Engineer: A tryptophan stands out at this site. It lies on a helix of the target, an ABM domain-containing protein from Chloroflexota. The binder is a nanobody, and each chain is numbered sequentially as shown.
Target: MGIRLVVSMQALPGKREVFIEESRQNAARVQNEKGCIEFKYLQDIEDPDNFILLENWADQESLELHWEGLRSRPPRSEEIRIMHGMERYEYTEGN
Starting binder: DVQLVESGGGLVHPGGSLRLSCAASGRDNFFSSMGWFRQAPGKDREFVAAIDQVLRKTYYADSVQGRFTISRDNDKNSVYLQMNSLKPEDTAVYYCAAAYYGGDPTDAKGYKYWGRGTQVTVSS

Predicted complex (target, then binder):
Amino acid sequence: MGIRLVVSMQALPGKREVFIEESRQNAARVQNEKGCIEFKYLQDIEDPDNFILLENWADQESLELHWEGLRSRPPRSEEIRIMHGMERYEYTEGN
Amino acid sequence: DVQLVESGGGLVHPGGSLRLSCAASGRDNFFSSMGWFRQAPGKDREFVAAIDQVLRKTYYADSVQGRFTISRDNDKNSVYLQMNSLKPEDTAVYYCAAAYYGGDPTDAKGYKYWGRGTQVTVSS
Repeated sequence: MGIRLVVSMQALPGKREVFIEESRQNAARVQNEKGCIEFKYLQDIEDPDNFILLENWADQESLELHWEGLRSRPPRSEEIRIMHGMERYEYTEGN
Repeated sequence: DVQLVESGGGLVHPGGSLRLSCAASGRDNFFSSMGWFRQAPGKDREFVAAIDQVLRKTYYADSVQGRFTISRDNDKNSVYLQMNSLKPEDTAVYYCAAAYYGGDPTDAKGYKYWGRGTQVTVSS
């Protein structure tokens, strides 16, 4: 059973380029984690400060390892962006 | 926009029980953490109980461990606090809180959304 997370974020005024660079680095790191199928930031073409992070995890255990890893690192600065939504979907891969 | 609405507070005698409910408005929101905090007059807000919905773990303050149970309805965006064996020291305004990011679920500073609170009074 795979898990998709859809995370909505907005870069704070004047912080878009820093957010983009930080996000590239974050995605590069997370893509190598166990069970990570997709970890991709997408920019809203109508509002370039608005972003969606698409996460796809192979199973609950992989997502839990990722989440525990987040808790073990220094707190991220919220001076660059805010989160304003998150959705979780469970799915079965087509054969 | 997210709104949290608490209910179920009231007046109860020592040893009694109450069940608090918190409903989150909004479409298809998944909060990584939901919890309860409380504040008695003249005191700082303190942690009571929380659920980390990613790790599927519950957390309780030492003062309520074994007496309170936090739970969530899988089909609803709601969280509950069953409070048993209530004591006068449990008298407070109880606040529901929610966060998208799963920082420390026991730390109020990690919560972005807060309800208006519901009064719980435990008195003879």
What does the nanobody have to work with?

Analyst: Every structure and binding effect here is predicted by computer, none measured. The tryptophan is the target's Trp67. The binder's Ser32 in CDR1 and Val54 and Leu55 in CDR2 rest against it, while Asp52 in CDR2 forms a salt bridge with the target's Arg71. The site also includes a strand, target residues Met83 to Arg88, met by the binder's Phe30 in CDR1 and Tyr100 in CDR3.

Engineer: How would you characterise the impact of Leu55Trp, in CDR2, on the bound state?

Analyst: The bound state is predicted to be strongly destabilised. Leu55 touches the target's Glu64, Trp67, Glu68 and Arg71. With Trp55, the model gives no placement firm enough to read contacts from. Size is a likely reason, as tryptophan is much bulkier than leucine. The starting design remains the current lead.

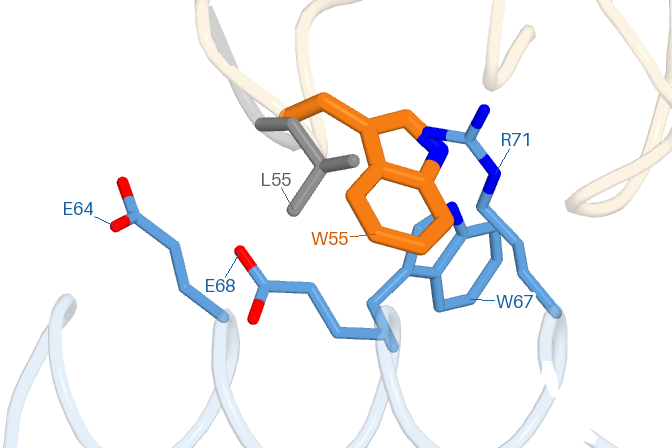
Leu55Trp laid onto the earlier design's pose, with the old side chain gray, the new one orange, and target residues Glu64, Trp67, Glu68 and Arg71 blue. These views use one predicted model apiece and draw its polar contacts as dashes; only those that persist from model to model count as bonds in the text.

Engineer: Next is Lys57Arg/Gly102Lys, in CDR2 and CDR3. How does this mutant compare with the current lead in its predicted affinity for the target?

Analyst: It is predicted to fall short. Lys57 only grazes the target's Glu68, whereas Arg57 forms a salt bridge with Glu64. Lys102 keeps just a light touch on Trp67. The pose shifts, and Phe30 loses its backbone hydrogen bonding with Met86 and its contacts with Glu87 and Arg88. The new salt bridge apparently doesn't compensate, though the two substitutions can't be judged separately. The lead is unchanged.

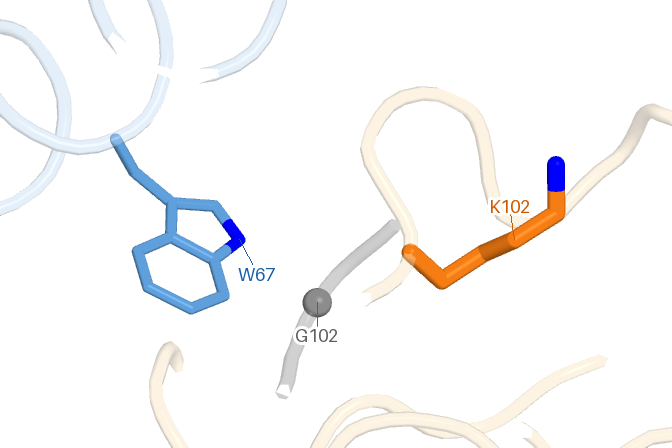
Gly102Lys beside the target's Trp67.

Engineer: Is the Asn29Arg/Leu55Ile mutant, changed in CDR1 and CDR2, predicted to bind the target less well than the current lead?

Analyst: No, comparable binding is predicted. Ile55 keeps the target's Glu64 and Trp67, adds Leu63 and a backbone hydrogen bond to Gln60, and gives up Glu68 and Arg71. Arg29 has no steady contact, where Asn29 had a faint one with Met86. The pose shifts, again costing Phe30 its backbone bonding with Met86. Gains and losses may roughly cancel. Neither substitution is carried forward.

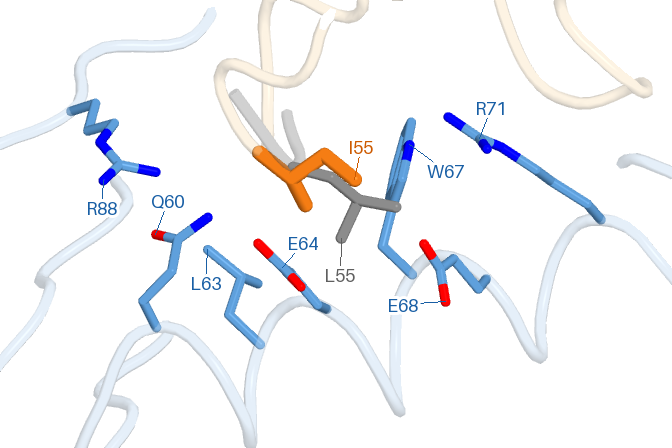
Leu55Ile, with the old binder laid onto the new pose, near target residues Gln60, Leu63, Glu64, Trp67, Glu68, Arg71 and Arg88.

Engineer: Is Phe30Leu/Val54Tyr, in CDR1 and CDR2, bad news for binding?

Analyst: Yes, very bad news, by prediction. Phe30 pairs with the target's Met86 through backbone hydrogen bonds and lies against Met86, Glu87 and Arg88. Val54 contacts Leu63 and Trp67, with a backbone hydrogen bond to Gln60. The mutant's pose is too uncertain to show what replaces these. Leucine lacks phenylalanine's ring and tyrosine is far larger than valine, so either could be at fault. The lead stays put.

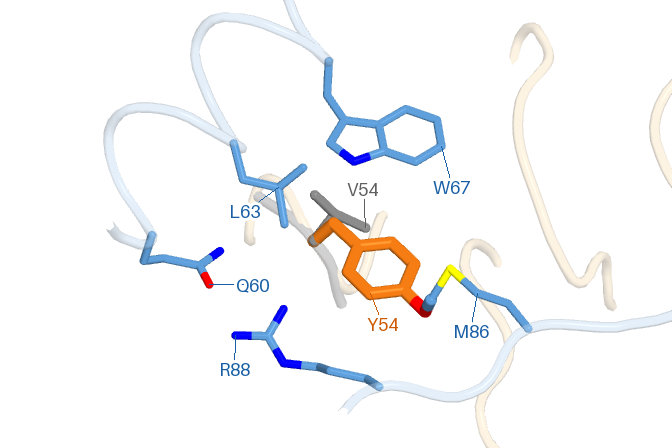
Val54Tyr near target residues Gln60, Leu63, Trp67, Met86 and Arg88.

Engineer: Is complex formation with the target favoured or disfavoured by Gly102Ala, in CDR3?

Analyst: Favoured, according to the prediction, and Gly102Ala joins the current lead. The contacts don't readily explain why. Gly102 has a slight touch on the target's Trp67 and Arg71, and Ala102 has no steady contact. Elsewhere, Tyr101 gains a hydrogen bond to the backbone of Leu70 but leaves Met83, and the binder's Arg56 loses its salt bridge with Glu90.

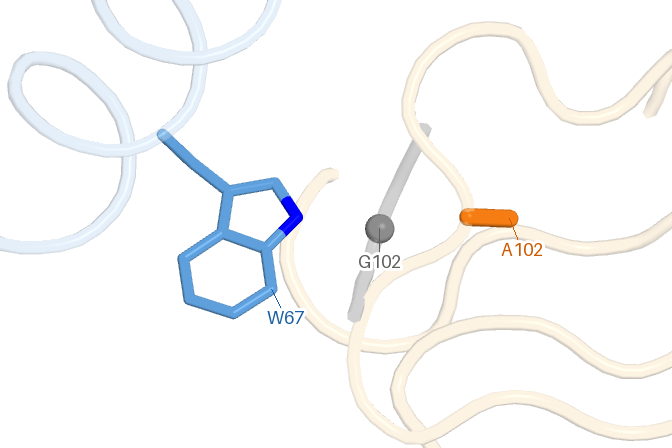
Gly102Ala beside the target's Trp67.

Engineer: What does Phe30Tyr/Gly103Arg, in CDR1 and CDR3, do to the bound state?

Analyst: It is predicted to destabilise it strongly. Tyr30 keeps only Glu87 of the target residues Phe30 met. Arg103 retains the backbone hydrogen bond to Arg71, and its side chain adds hydrogen bonds to the backbones of Leu70 and Arg73 and a contact with Pro75. Yet the pose shifts and Asp52 loses its salt bridge with Arg71. Placing another positive charge near Arg71 and Arg73 may be costly, but the pair can't be separated. The lead stands.

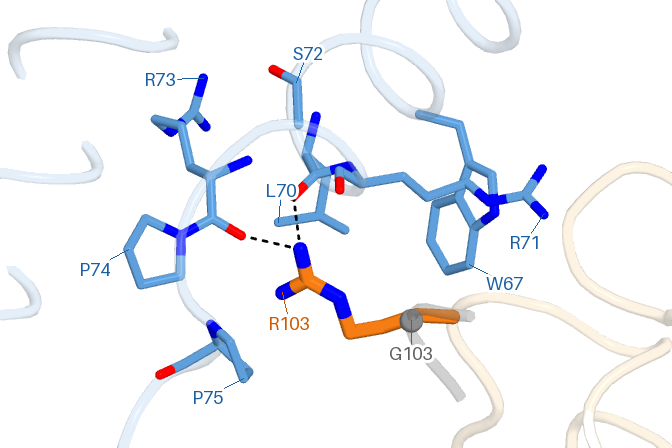
Gly103Arg near target residues Trp67, Leu70, Arg71, Ser72, Arg73, Pro74 and Pro75.

Engineer: I would like to know how the Asp52Asn/Tyr59His mutant, with both substitutions in CDR2, compares with the current lead in predicted affinity.

Analyst: It is predicted to fall far short. In the lead, both residues engage the target's Arg71, Asp52 through a salt bridge and Tyr59 through a hydrogen bond. No reliable contacts can be read for their replacements. Asparagine is uncharged and can't form that salt bridge, a plausible part of the loss, though the share due to His59 is unknown. Neither is kept.

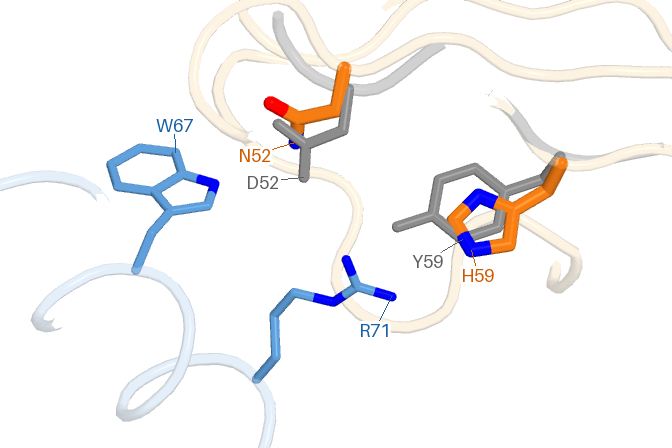
Asp52Asn and Tyr59His laid onto the earlier design's pose, near the target's Trp67 and Arg71.

Engineer: Is weaker binding predicted for Asp28Gly/Tyr100Phe, in CDR1 and CDR3?

Analyst: No, better binding is predicted, and both substitutions enter the lead. Phe100 keeps all of Tyr100's contacts, with the target's Met83, His84, Gly85 and Met86. Asp28 lies against Glu87, while Gly28 only brushes Met86 and Glu87. Removing a negative charge from beside Glu87 may help, but the gain belongs to the pair as tested.

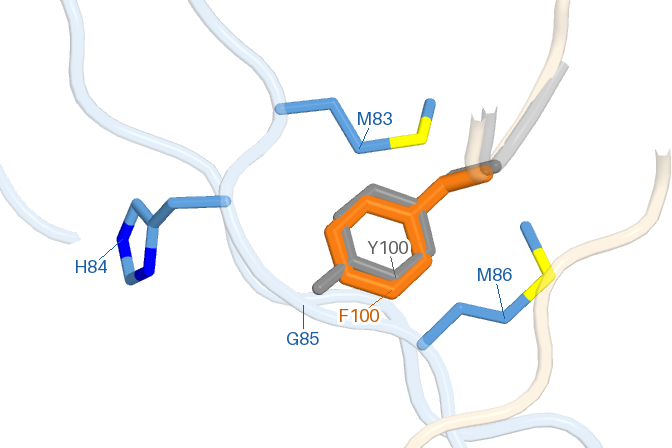
Tyr100Phe near target residues Met83, His84, Gly85 and Met86.

Engineer: Phe30Leu now comes alone. Is it bad news for binding?

Analyst: Yes, very bad news, as predicted. Leu30 keeps the backbone hydrogen bonds with the target's Met86 and touches Gly85 and Glu87, but its side chain no longer covers Met86 or Arg88. Nearby, Val54 swaps its backbone hydrogen bond to Gln60 for one to Arg88. The likely reason is leucine's smaller side chain, which has no aromatic ring. With nothing else changed, the predicted loss traces to this substitution. Phe30 stays.

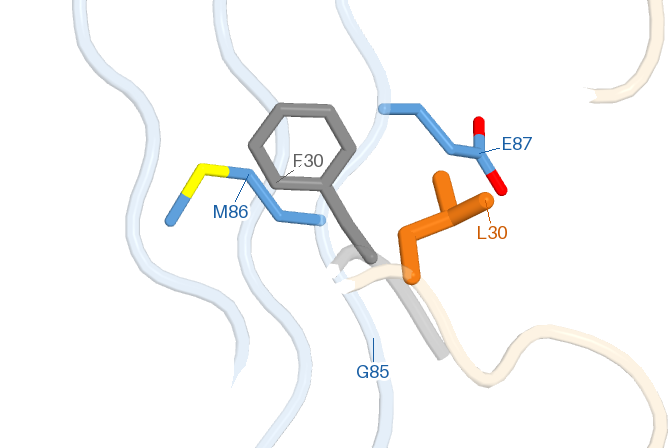
Phe30Leu, with the old binder laid onto the new pose, near target residues Gly85, Met86 and Glu87.

Engineer: Is complex formation favoured or disfavoured by Val54Trp/Tyr113His, in CDR2 and CDR3?

Analyst: Strongly disfavoured, the prediction says. Trp54 still meets the target's Trp67 and reaches Met86, but loses Leu63 and the backbone hydrogen bond to Gln60. His113 drops Tyr113's faint contact with Met83 and His84. Tryptophan's bulk is a likely problem where valine sat, though His113 may contribute. The lead is unchanged.

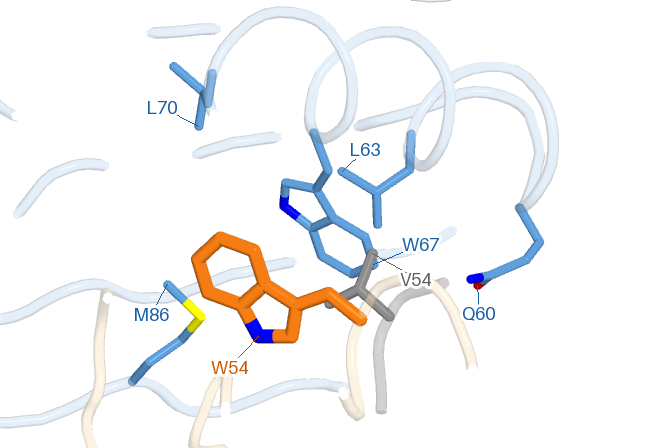
Val54Trp near target residues Gln60, Leu63, Trp67, Leu70 and Met86.

Engineer: How would Asn29Tyr/Pro105Leu, in CDR1 and CDR3, affect the bound state?

Analyst: The bound state is predicted to be stabilised, and both substitutions are carried forward. Asn29 makes only light contact with the target's Gly85 and Met86, whereas Tyr29 settles firmly against Gly85. Leu105 keeps Pro105's contact with Arg71. Ser33 and the backbone of Ala102 each gain a hydrogen bond to Arg71, while Tyr59 loses its own. Tyrosine's larger surface may help, but the pair shares the credit.

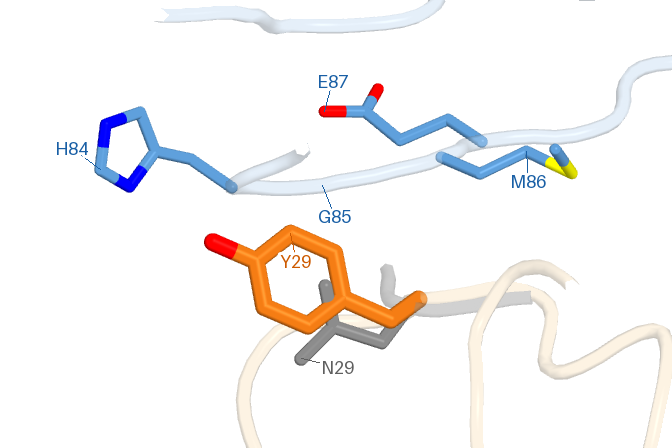
Asn29Tyr near target residues His84, Gly85, Met86 and Glu87.

Engineer: How does the Tyr101Ser mutant, changed in CDR3, compare with the current lead in predicted affinity?

Analyst: It is expected to fall short. Tyr101 lies against the target's Trp67, Leu70 and Arg71. Ser101 has only weak contact with Arg71, Glu78 and Met83. Asp52 also loses a hydrogen bond to Trp67, and Ala102 its backbone hydrogen bond to Arg71. Serine is probably too small to cover the surface tyrosine did. Tyr101 is retained.

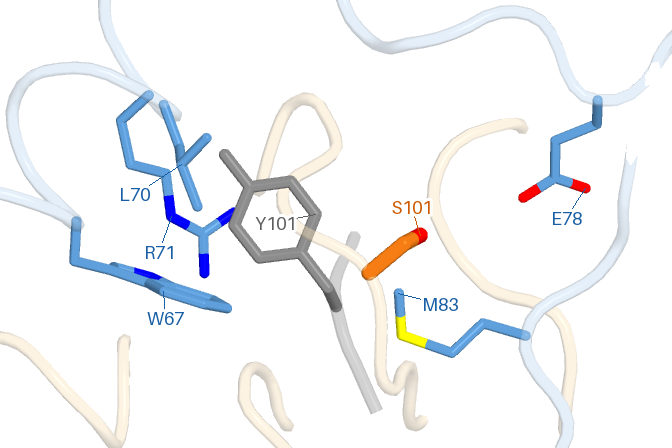
Tyr101Ser near target residues Trp67, Leu70, Arg71, Glu78 and Met83.

Engineer: Is the Phe30Trp/Gly103Ile mutant, changed in CDR1 and CDR3, predicted to bind less well than the current lead?

Analyst: No, comparable binding is predicted. Trp30 reproduces Phe30's contacts with the target's Met86, Glu87 and Arg88, including the backbone hydrogen bonds. Ile103 keeps the backbone hydrogen bond to Arg71 and adds Pro75 and Glu78, while Ser33 and Leu105 lose their contacts with Arg71. A large aromatic residue seems acceptable at position 30. With no predicted gain, the lead keeps Phe30 and Gly103.

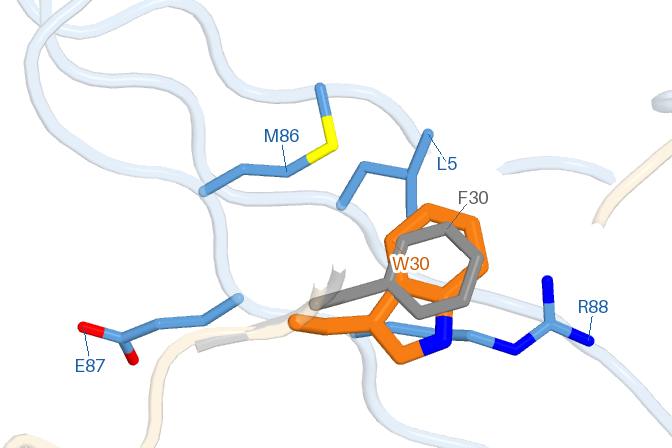
Phe30Trp near target residues Leu5, Met86, Glu87 and Arg88.

Engineer: Is Phe30Ser/Gly103Pro, at the same two positions, bad news for binding?

Analyst: Yes, the prediction is very bad news. The lead relies on Phe30 against the target's strand and on Gly103's backbone hydrogen bond to Arg71. The mutant's pose is too unsure to show whether either survives. Serine is small and polar, a poor substitute for phenylalanine's broad hydrophobic ring. Proline's part can't be isolated. Both are dropped.

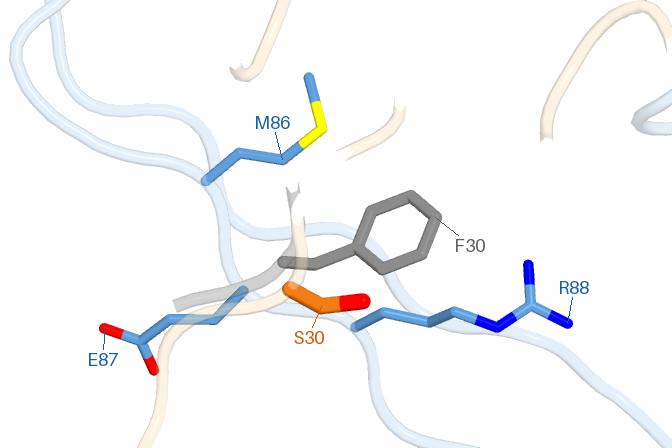
Phe30Ser laid onto the earlier design's pose, near target residues Met86, Glu87 and Arg88.

Engineer: Does Leu55Ile/Phe100Leu, in CDR2 and CDR3, favour or disfavour complex formation?

Analyst: It is predicted to disfavour it strongly. Ile55 keeps the target's Glu64 and Trp67 and gains a backbone hydrogen bond to Gln60, but loses Glu68. Leu100 gives up Met83, His84, Gly85 and Met86, touching Glu78 instead. The pose shifts, and Phe30's backbone bonding moves from Met86 to Met83. Losing the ring at position 100 is the likelier cause, since Leu55Ile appeared earlier in a mutant predicted to match its lead. That remains an inference, and the lead holds.

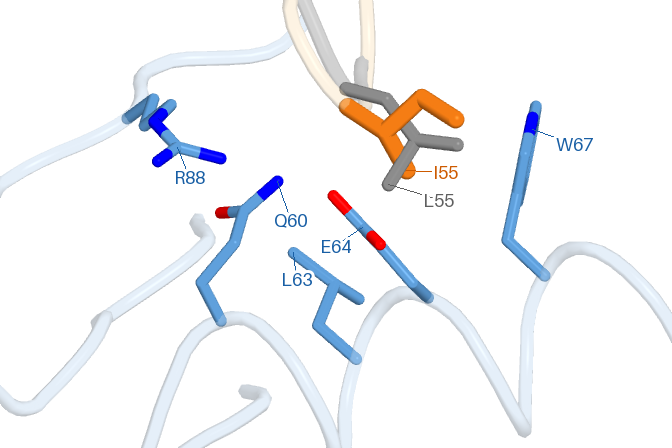
Leu55Ile, with the old binder laid onto the new pose, near target residues Gln60, Leu63, Glu64, Trp67 and Arg88.

Engineer: What is the impact of Val54His, in CDR2, on the bound state?

Analyst: Strong destabilisation is predicted. The contacts alone don't explain it: His54 keeps the target's Leu63 and Trp67 and the backbone hydrogen bond to Gln60, then adds Leu5 and a hydrogen bond to Arg88. Histidine is larger and more polar than valine, which may carry a cost the contacts don't show. Val54 remains.

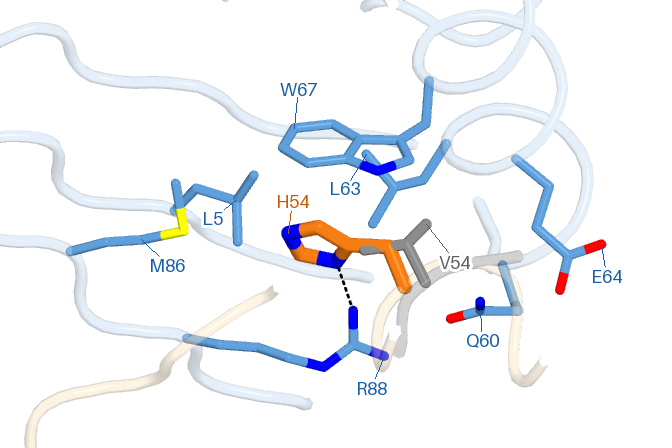
Val54His near target residues Leu5, Gln60, Leu63, Glu64, Trp67, Met86 and Arg88.

Engineer: How does the Tyr29Leu/Ser33Ala mutant, with both substitutions in CDR1, compare with the current lead?

Analyst: It is predicted to fall short. Leu29 only skims the target's Gly85 and Met86, where Tyr29 sits firmly on Gly85. Alanine has no hydroxyl, so Ser33's hydrogen bond to Arg71 goes. Ser32 gains hydrogen bonds to Arg71, but Gly103 loses its backbone one, and Asp52 loses its hydrogen bond to Trp67. The two effects can't be divided. The lead keeps Tyr29 and Ser33.

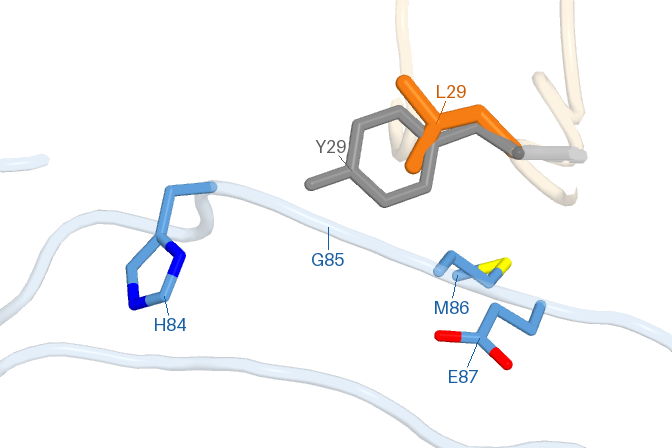
Tyr29Leu near target residues His84, Gly85, Met86 and Glu87.

Engineer: Is weaker binding predicted for Phe30Val/Ser32Val, also in CDR1?

Analyst: Yes, the predicted binding is much weaker. Phe30 holds the target's Met86, Glu87 and Arg88, and Ser32 touches Trp67. No dependable contacts emerge for either valine. Valine is small and has no ring, so a loss at position 30 would agree with Phe30Leu alone. Ser32Val can't be judged from this mutant. Neither is adopted.

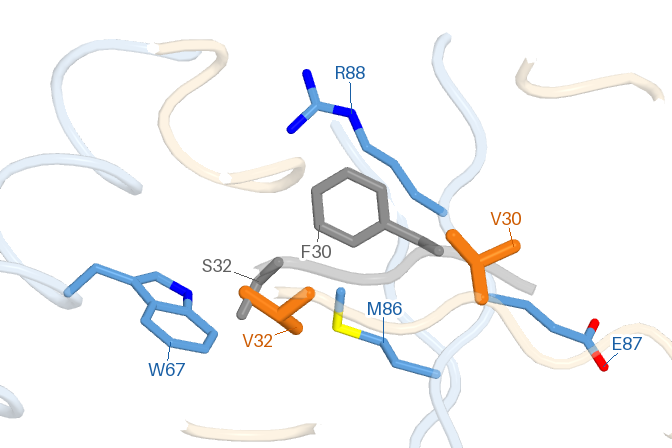
Phe30Val and Ser32Val near target residues Trp67, Met86, Glu87 and Arg88.

Engineer: Is Tyr101Phe/Lys112Gln, in CDR3, bad news for binding?

Analyst: Neither good nor bad, by prediction. Phe101 keeps Tyr101's contacts with the target's Trp67, Leu70 and Arg71. Gln112 trades Lys112's salt bridge with Glu78 for a hydrogen bond to the backbone of Met83. The ring seems to matter more at position 101 than the hydroxyl. The lead remains as it was.

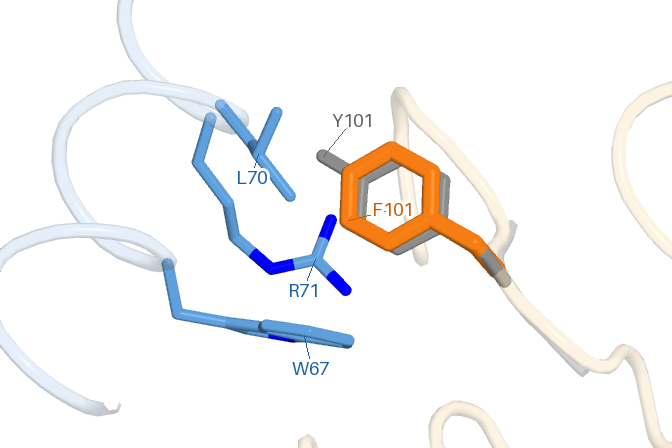
Tyr101Phe near target residues Trp67, Leu70 and Arg71.

Engineer: Which design is the overall best?

Analyst: It is the lead that has stood since Asn29Tyr/Pro105Leu, predicted to bind far better than the start. It carries Asp28Gly, Asn29Tyr, Tyr100Phe, Gly102Ala and Pro105Leu.
Final binder: DVQLVESGGGLVHPGGSLRLSCAASGRGYFFSSMGWFRQAPGKDREFVAAIDQVLRKTYYADSVQGRFTISRDNDKNSVYLQMNSLKPEDTAVYYCAAAFYAGDLTDAKGYKYWGRGTQVTVSS

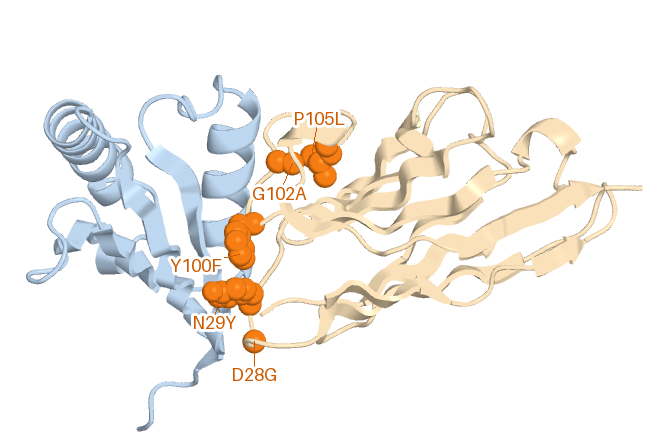
The whole final complex, with the target pale blue, the binder pale orange, and side chains that differ from the start as orange spheres.

Engineer: What, then, does this target want from a binder?

Analyst: The predictions favor a large aromatic at binder position 30, against the target's Met86, Glu87 and Arg88. Phenylalanine serves, and tryptophan held level in a pair; leucine alone fails badly. Position 100 suits phenylalanine against Met83 to Met86, and position 101 wants an aromatic ring over Trp67, Leu70 and Arg71, not serine.

Around Trp67, position 54 favors compact, hydrophobic valine. Histidine alone fares far worse, as do the pairs containing tyrosine or tryptophan. Position 55 suits leucine and rejects tryptophan; isoleucine's record is mixed, always alongside another change.

For Arg71, the predictions favor keeping Asp52's negative charge and Ser33's hydroxyl, though both were tested only in pairs. Alanine is preferred to glycine at 102, for reasons the contacts leave open. Tyrosine at 29 and leucine at 105 look helpful together. Avoid trading aromatic cover for small or polar side chains, crowding position 54, or assuming that new contacts alone mean a better predicted affinity.